Interviewer: The target is a helix-turn-helix transcriptional regulator from Bacillales: MDFTSTVKNILSQNGMKNAELARQAGYSSQHIHDLLSGDRRWNEDSMNKVCDVLGIKVNYQTTESNVEVINQVDCSH

The starting nanobody, numbered sequentially along its chain, is: QVQLVESGGGLVQAGGSLRLSCAASGFTFDIDVMYWYRQAPGKEREWVAAIEVDRGIAEYADSVKGRFTISRDNAKNTVYLQMNSLKPEDTAVYYCYVYDLVKYWGQGTQVTVSA

Here is the predicted structure of the unmutated complex.
């Protein structure tokens, strides 16, 4: 699920309208419309502000547990 | 059935005024914001104005600030665009627009401003 879909789902769950999200995040209604409709790309500032409003915590996890050594063992060809 | 119906377009001389209307009906959700867009010949559709239906808070594109006023009726199902001090550059098809998960467009109303 991408970030835009996550935001839309939370807005639906909370019963929060797009204009209210805009007000709380410090953006115009047009700006939030463009982000949610795909007419504008998210950036770090807009994601952080929307996450703060909606209570979204972003956790980063590495998938690098599959290091080259593991792959060579798998491919023990 | 979902409908957005624009009216009030026409031909007017530069410096004149027009008032557009958009009536919304058949929506299964509460409309949050109603928008006006326009498209001049050979150009991409561009945003003009928006109004938050419940609070009446309006927003405008820079090109129309001070000349256009968006408003709504008491029932909140019709919005108006008062266009004053019209210029030939304002010549376009004007569309009423609503967004909720998908984009909803009206049929458009032609505004022509002659020199």
């Amino acid at each position: 699920m991408d970030f835009t879909s996550t935001v839309k789902n939370i807005l639906s769950q909370n019963g929060m309208k797009n204009a209210e999200l805009a007000r709380q995040a410090g953006y115009s209604s047009q700006h939030i419309h463009d982000l949610l409709s795909g007419d504008r790309r998210w950036n770090e500032d807009s994601m952080n502000k929307v996450c703060d409003v909606l209570g979204i915590k972003v956790n980063y996890q590495t998938t690098e547990s599959n290091v080259e050594v593991i792959n060579q063992v798998d491919c023990s060809h | 059935q979902v409908q957005l119906v624009e009216s009030g377009g026409g031909l007017v001389q530069a410096g004149g005024s027009l008032r557009l209307s958009c009536a919304a009906s058949g929506f299964t959700f509460d409309i949050d914001v109603m928008y006006w867009y326009r498209q001049a010949p050979g150009k991409e559709r561009e945003w003009v104005a928006a109004i938050e239906v419940d609070r009446g808070i309006a927003e405008y594109a820079d090109s129309v600030k001070g000349r256009f006023t968006i408003s709504r009726d008491n029932a909140k199902n019709t919005v108006y665009l008062q266009m004053n001090s019209l210029k030939p550059e304002d010549t376009a098809v004007y569309y009423c627009y609503v967004y909720d998960l998908v984009k909803y467009w009206g049929q458009g109303t032609q505004v022509t401003v002659s020199a």

Designer: All structures and binding effects here are computed predictions, not experimental measurements.

Interviewer: The binder's Asp30, in CDR1, grazes target Lys17, while its Tyr97, in CDR3, rests against target His33 and hydrogen-bonds to it. Suppose someone swaps in D30N/Y97G. Is that an upgrade?

Designer: No, a large predicted downgrade, with no reliable binding pose. Losing the tyrosine ring is a plausible cause, though both mutations could contribute.

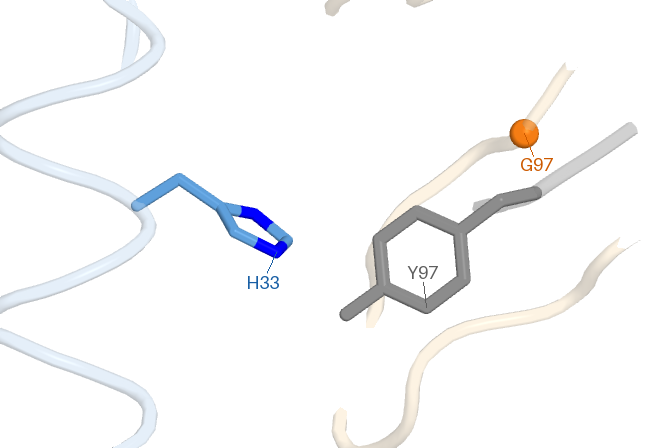
Y97G beside target His33, with the old side chain gray, the new one orange and target residues blue. Here and below, any dashes link polar atoms that lie close in one sampled model; the text goes by what most predictions agree on, which may be fewer bonds.

Interviewer: Val33 in CDR1 only brushes target Ala19 and Ser29. Does V33I disrupt association?

Designer: No, predicted association is about unchanged. The larger isoleucine settles against target Ala19, apparently too little to matter, so the starting design remains the reference.

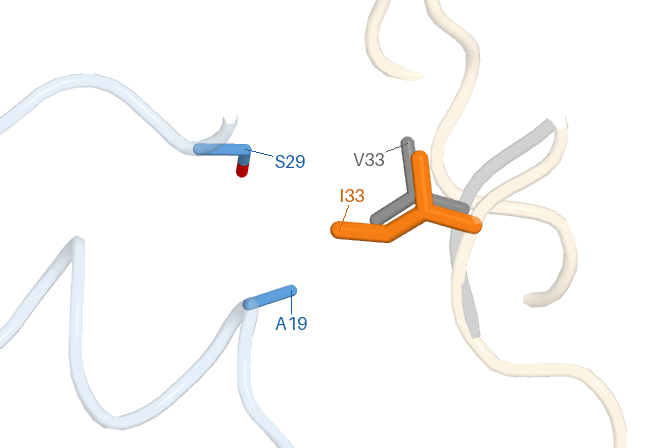
V33I with target Ala19 and Ser29.

Interviewer: Glu52 in CDR2 touches target Ala19 and forms a salt bridge with target Arg23. Changing it along with that valine, would V33L/E52R be a gain or a loss?

Designer: A large predicted loss, and the binder has no convincing placement. The new arginine may repel target Arg23.

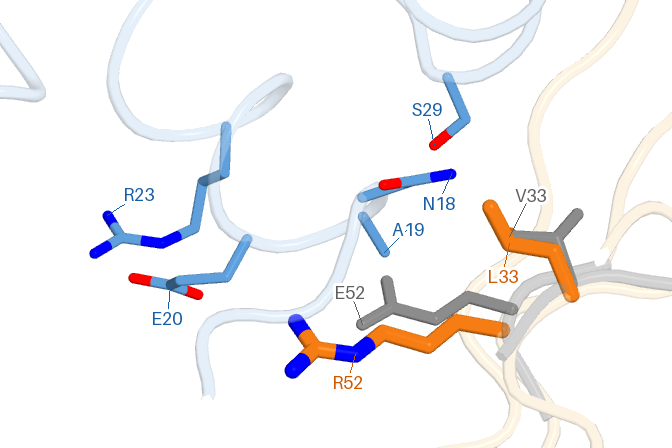
V33L/E52R near target Ala19, Arg23 and Ser29.

Interviewer: Is E52D, which shortens that same salt-bridging glutamate, an upgrade?

Designer: Yes, a predicted upgrade, and it becomes the reference. Asp52 keeps the bridge to target Arg23 but leaves target Ala19. The binder's Asp30 gains a backbone hydrogen bond to target Lys17, and its Arg55 a salt bridge to target Glu20, so the shorter acid may let its neighbors fit better.

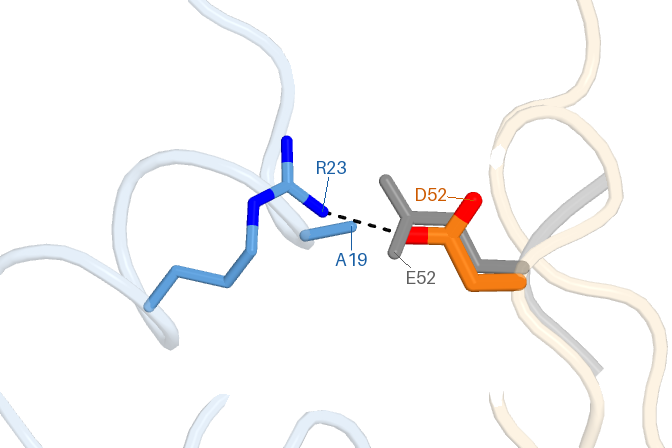
E52D with target Ala19 and Arg23.

Interviewer: D30G/Y97M alters that partner of target Lys17 and the tyrosine on target His33. Can I order it without worrying about losing binding?

Designer: No, binding is expected to drop sharply, and no dependable pose emerges. Methionine offers neither ring nor hydroxyl, and glycine may also loosen CDR1.

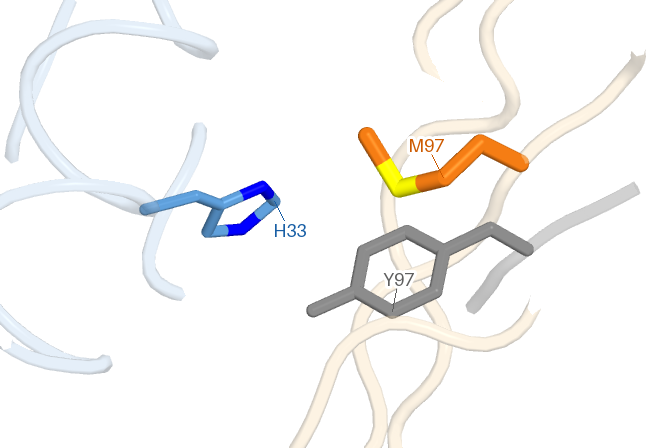
Y97M beside target His33.

Interviewer: Asp32 in CDR1 touches target Lys17 and Ala19 and hydrogen-bonds to the target backbone at Asn18 and Ala19. Tyr99 in CDR3 lies against target His33, Leu36 and Ser37, hydrogen-bonding to the target's Lys8 and Leu36 backbone. Would swapping in D32S/Y99N be an upgrade?

Designer: No, a severe predicted downgrade, leaving the pose uncertain. The smaller side chains probably cannot sustain those two networks.

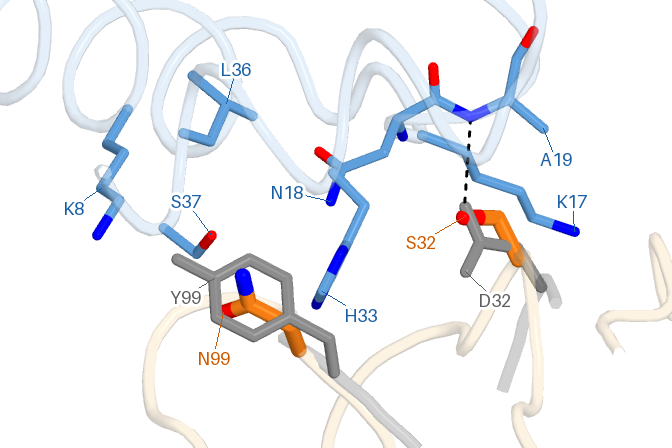
D32S/Y99N among target Lys8, Lys17, Asn18, Ala19, His33, Leu36 and Ser37.

Interviewer: The binder's Val33 now contacts target Ser29. Its Arg55, in CDR2, pairs with target Glu20 but presses against the like-charged target Arg23. Does V33F/R55W disrupt association?

Designer: Yes, predicted association is badly disrupted, with no credible complex. One or both bulky rings may crowd the interface.

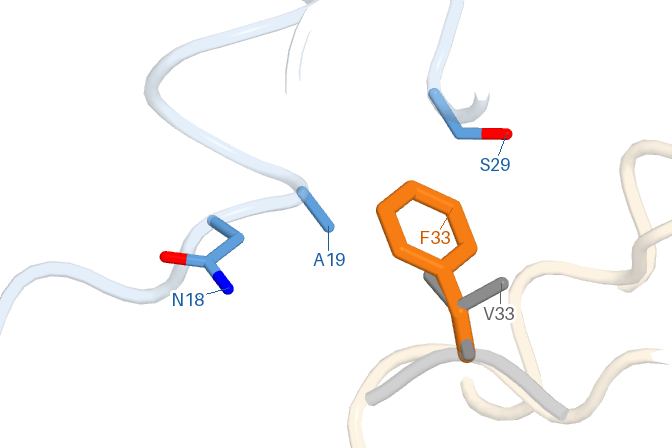
V33F near target Asn18, Ala19 and Ser29.

Interviewer: D52Q/R55Y replaces the binder's acid bridging to target Arg23 and that same arginine. Would it be a gain or a loss?

Designer: A predicted gain, and the new reference. Gln52 touches target Ala19 and hydrogen-bonds to target Arg23 and Ser29, while Tyr55 lies along that arginine. The binder's Asp54 gains a bridge to target Lys17, although the bridge to target Glu20 goes, as do hydrogen bonds from binder Asp30 to target Lys17 and binder Glu59 to the target's Gln30 backbone. Relieved repulsion and the amide's bonds may outweigh those losses, but neither mutation is isolated.

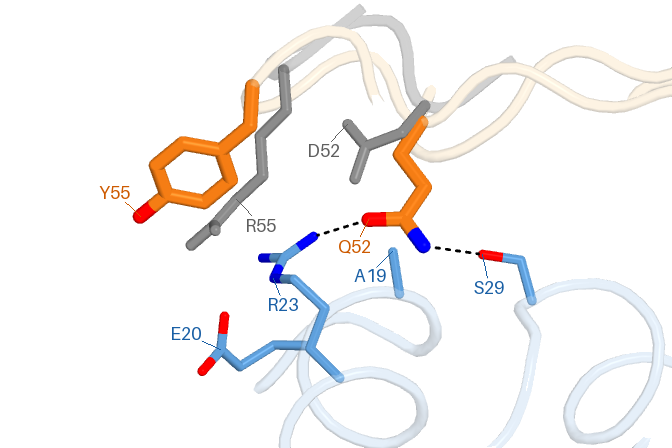
D52Q/R55Y with target Ala19, Glu20, Arg23 and Ser29.

Interviewer: The binder's Val33 still meets target Ser29, and Leu101 in CDR3 has no lasting target contact. Is V33I/L101G an upgrade?

Designer: Yes, a predicted upgrade, and both mutations join the reference. Ile33 reaches target Asn18, Ala19 and Ser29, and binder Tyr35 also meets that serine. Binder Trp47 loses its hydrogen bond to target Gln30, and binder Asp54 its bridge to target Lys17. Gly101 makes no steady contact. Since V33I alone was neutral earlier, the benefit may come from the glycine reshaping CDR3 or from isoleucine fitting better beside the altered CDR2.

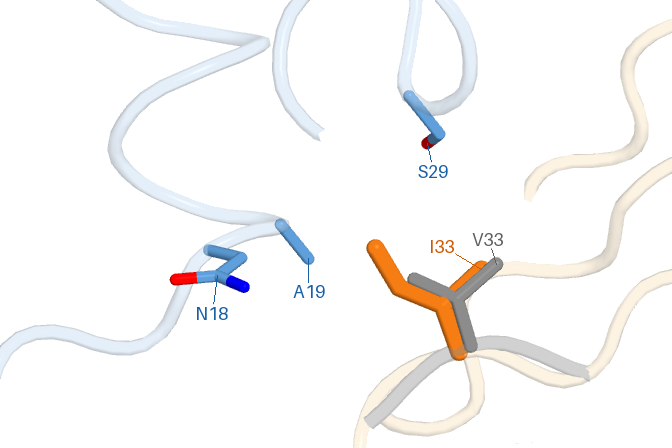
V33I with target Asn18, Ala19 and Ser29.

Interviewer: Y97S changes only the binder tyrosine that holds target His33. Can I order it without losing binding?

Designer: No, predicted binding falls steeply, with no trustworthy pose. Serine keeps a hydroxyl, but presumably lacks the reach and flat surface the histidine needs.

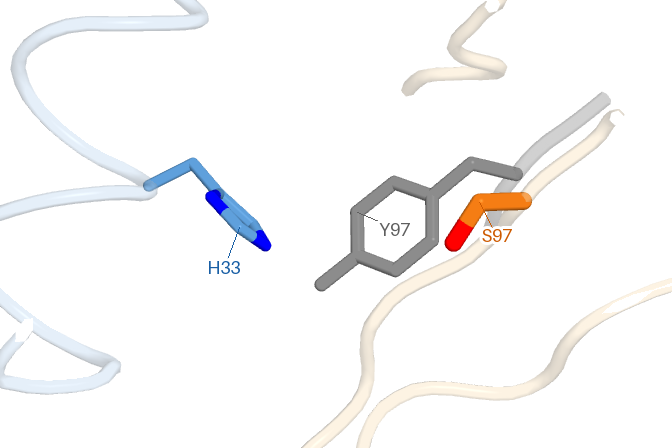
Y97S beside target His33.

Interviewer: Tyr35 in CDR1 lies against target Ser29 and His33. Suppose both tyrosines on that histidine change, as Y35H/Y97T. An upgrade?

Designer: No, a major predicted downgrade, and the binder finds no clear position. Removing its Tyr97 could be enough, so the effect of Y35H remains unknown.

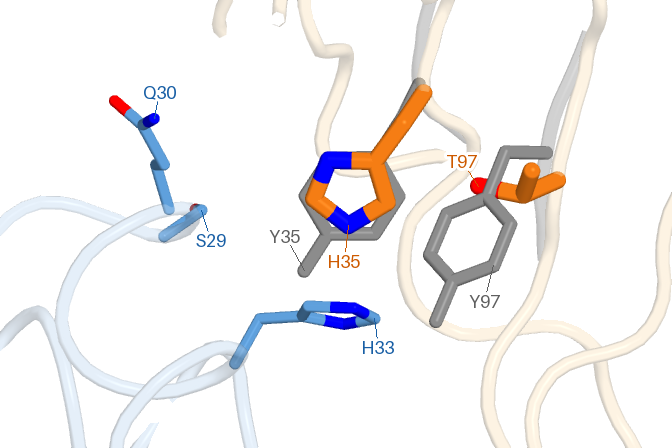
Y35H/Y97T near target Ser29, Gln30 and His33.

Interviewer: I33L/Y97H replaces the isoleucine spanning target Asn18, Ala19 and Ser29 and offers target His33 a different ring. Does it disrupt association?

Designer: Yes, severely in the prediction, although both new residues keep their predecessors' contacts. Binder Tyr35 leaves target Ser29, and binder Asp54 switches its salt bridge from target Arg23 to Lys17. Those shifts don't readily explain so large a drop.

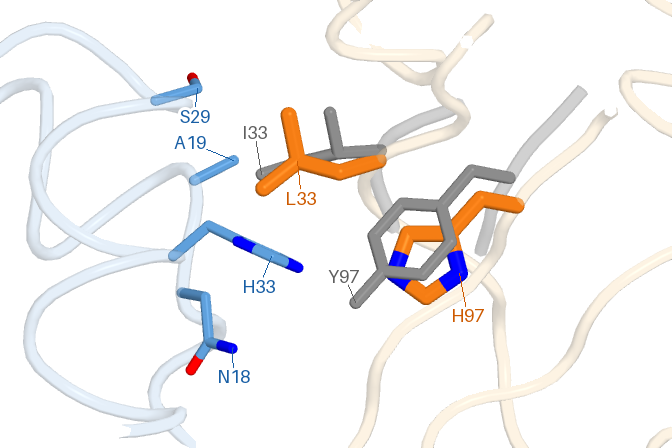
I33L/Y97H with target Asn18, Ala19, Ser29 and His33.

Interviewer: The binder's Asp32 touches target Lys17 and bonds to the target backbone at Asn18 and Ala19. Would D32I be a gain or a loss?

Designer: A heavy predicted loss, with no settled pose. A carboxylate suits the exposed backbone NH groups at the start of a helix, and isoleucine's inability to accept those bonds is the likely problem.

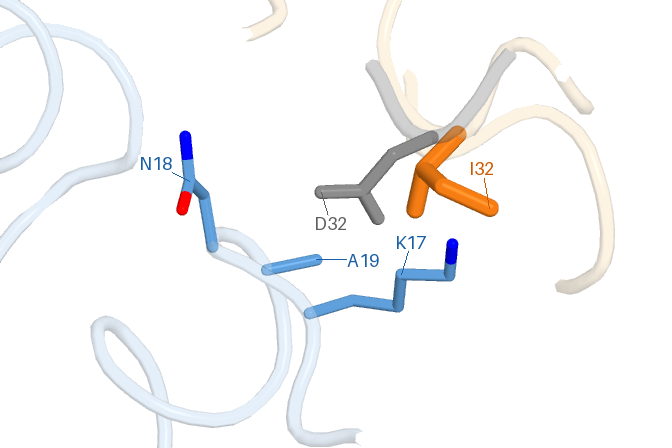
D32I overlaid on the reference pose, with target Lys17, Asn18 and Ala19.

Interviewer: In CDR3, Tyr99 engages target Lys8, His33, Leu36 and Ser37, while Lys103 pairs with target Asp39. Is Y99T/K103R an upgrade?

Designer: No, a steep predicted downgrade. Arg103 keeps the salt bridge, but Thr99 merely skims target His33, which points toward the missing tyrosine. Binder Tyr35 and Asp54 also let go of target Ser29 and Arg23, respectively.

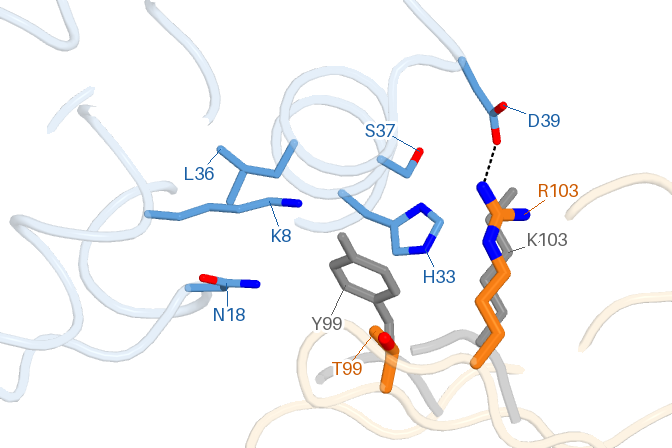
Y99T/K103R among target Lys8, His33, Leu36, Ser37 and Asp39.

Interviewer: In CDR2, Ile57 hardly reaches target Arg23, while Glu59 sits against target Ser28 and Ser29, hydrogen-bonding to the latter's backbone and side chain. Can I safely order I57Y/E59Y?

Designer: No, binding is predicted to fall greatly, and no reliable complex forms. Tyrosine probably cannot copy the glutamate's grip on the serine, though I57Y may also hurt.

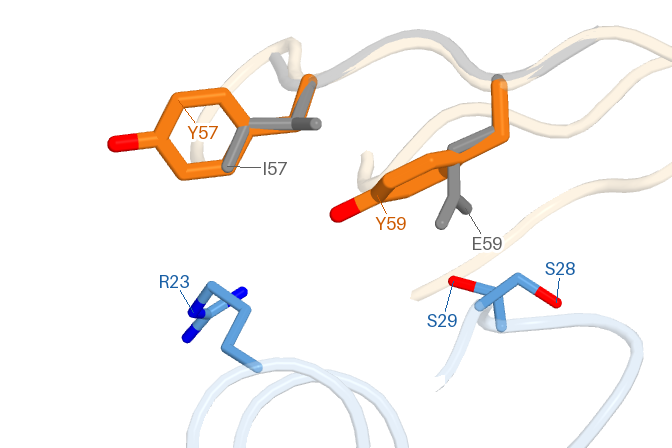
I57Y/E59Y overlaid on the reference pose, with target Arg23, Ser28 and Ser29.

Interviewer: Suppose someone swaps in Y97R/Y99F, replacing both CDR3 tyrosines around target His33. Would that be an upgrade?

Designer: No, a large computed downgrade. Arg97 hydrogen-bonds to the histidine without packing against it, whereas Phe99 keeps its packing but loses the bonds to target Lys8 and Leu36. Binder Asp54 also loses target Arg23. Each replacement seems to do half a tyrosine's job.

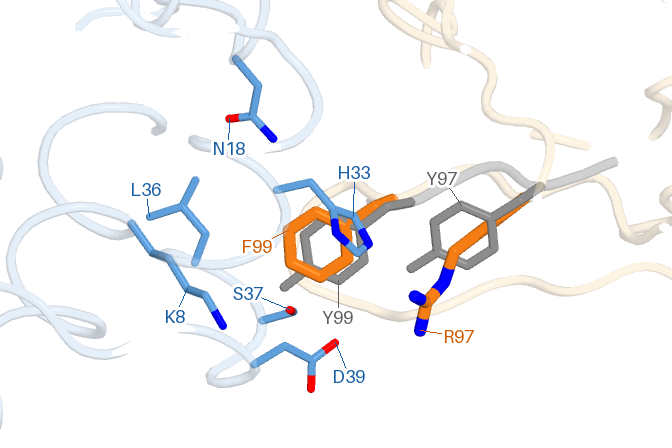
Y97R/Y99F near target Lys8, His33, Leu36 and Ser37.

Interviewer: The binder's Ile57 has only that glancing contact with target Arg23. Does I57Q disrupt association?

Designer: Yes, predicted association is strongly disrupted. Gln57 touches just as lightly, so its own contacts don't explain it. Binder Gln52 moves against target Arg23, binder Asp54 loses its bridge there, and binder Tyr35 leaves target Ser29. Perhaps isoleucine supports the loop's shape.

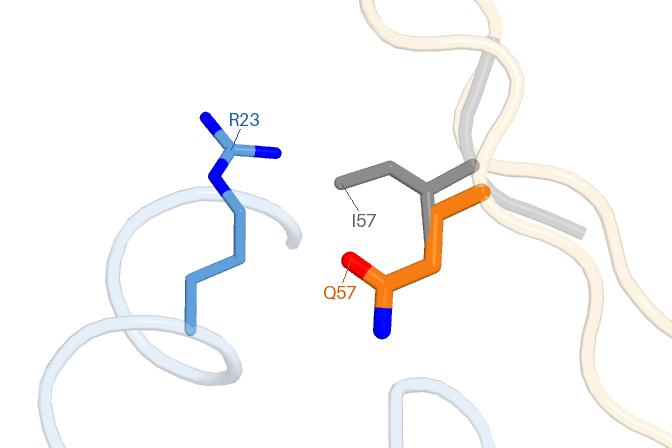
I57Q beside target Arg23.

Interviewer: The binder's Ile33 covers target Asn18, Ala19 and Ser29, and its Gln52 bonds to target Arg23 and Ser29. Would I33V/Q52E be a gain or a loss?

Designer: A predicted loss. Val33 retains only target Ser29. Glu52 bridges to target Arg23 but drops the glutamine's other contacts, and binder Asp54 shifts from that arginine to target Lys17. Added contacts with target Gln30 apparently don't compensate.

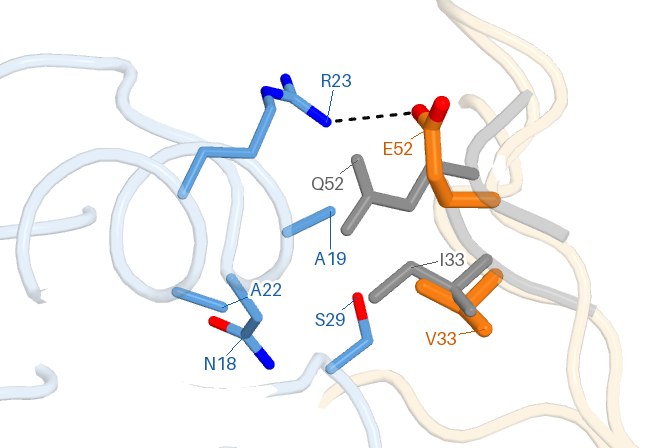
I33V/Q52E with target Asn18, Ala19, Arg23 and Ser29.

Interviewer: The reference's Gln52 and Asp54 both hold target Arg23. Is Q52R/D54R an upgrade?

Designer: No, a drastic predicted downgrade, without a credible pose. Two positive charges beside that arginine probably repel it.

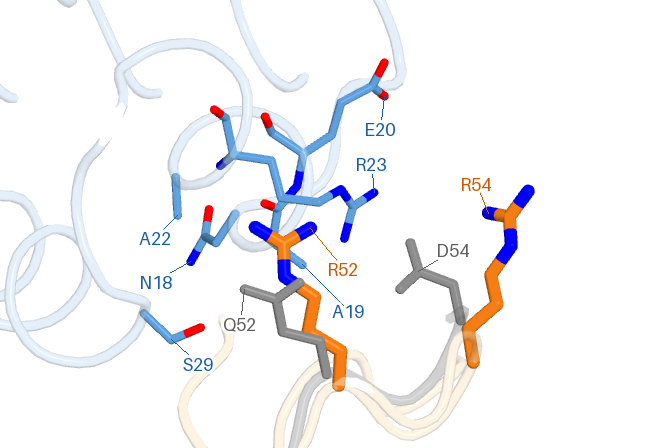
Q52R/D54R overlaid on the reference pose, near target Ala19, Glu20, Arg23 and Ser29.

Interviewer: Which design comes out best?

Designer: The one carrying V33I/E52Q/R55Y/L101G, with a confidently modelled interface and predicted binding far better than the start: QVQLVESGGGLVQAGGSLRLSCAASGFTFDIDIMYWYRQAPGKEREWVAAIQVDYGIAEYADSVKGRFTISRDNAKNTVYLQMNSLKPEDTAVYYCYVYDGVKYWGQGTQVTVSA

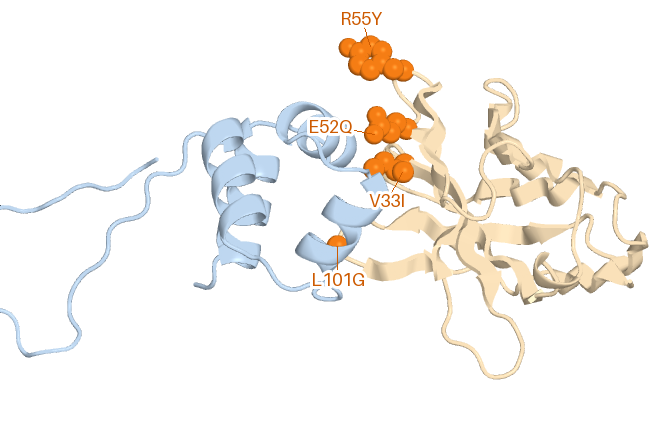
The final complex, with the target pale blue, the binder pale orange and side chains that differ from the start as orange spheres.

Interviewer: What does this target want from a binder?

Designer: The predictions favor tyrosines at binder positions 97 and 99, combining ring packing with hydrogen bonds around target His33, and Asp32 facing the target backbone at Asn18 and Ala19. Around target Arg23, they favor the neutral Gln52 and Tyr55 together, beside an acidic Asp54. They also favor the binder's Ile33 paired with Gly101, and keeping its Ile57 despite the scant contact.

The binder's Tyr35, Trp47, Glu59 and Lys103 complete the modelled interface, though no variant isolates them. The predictions argue against arginines facing target Arg23, a hydrophobic replacement for binder Asp32, and exchanging the contacting CDR3 tyrosines for residues that supply only part of their chemistry.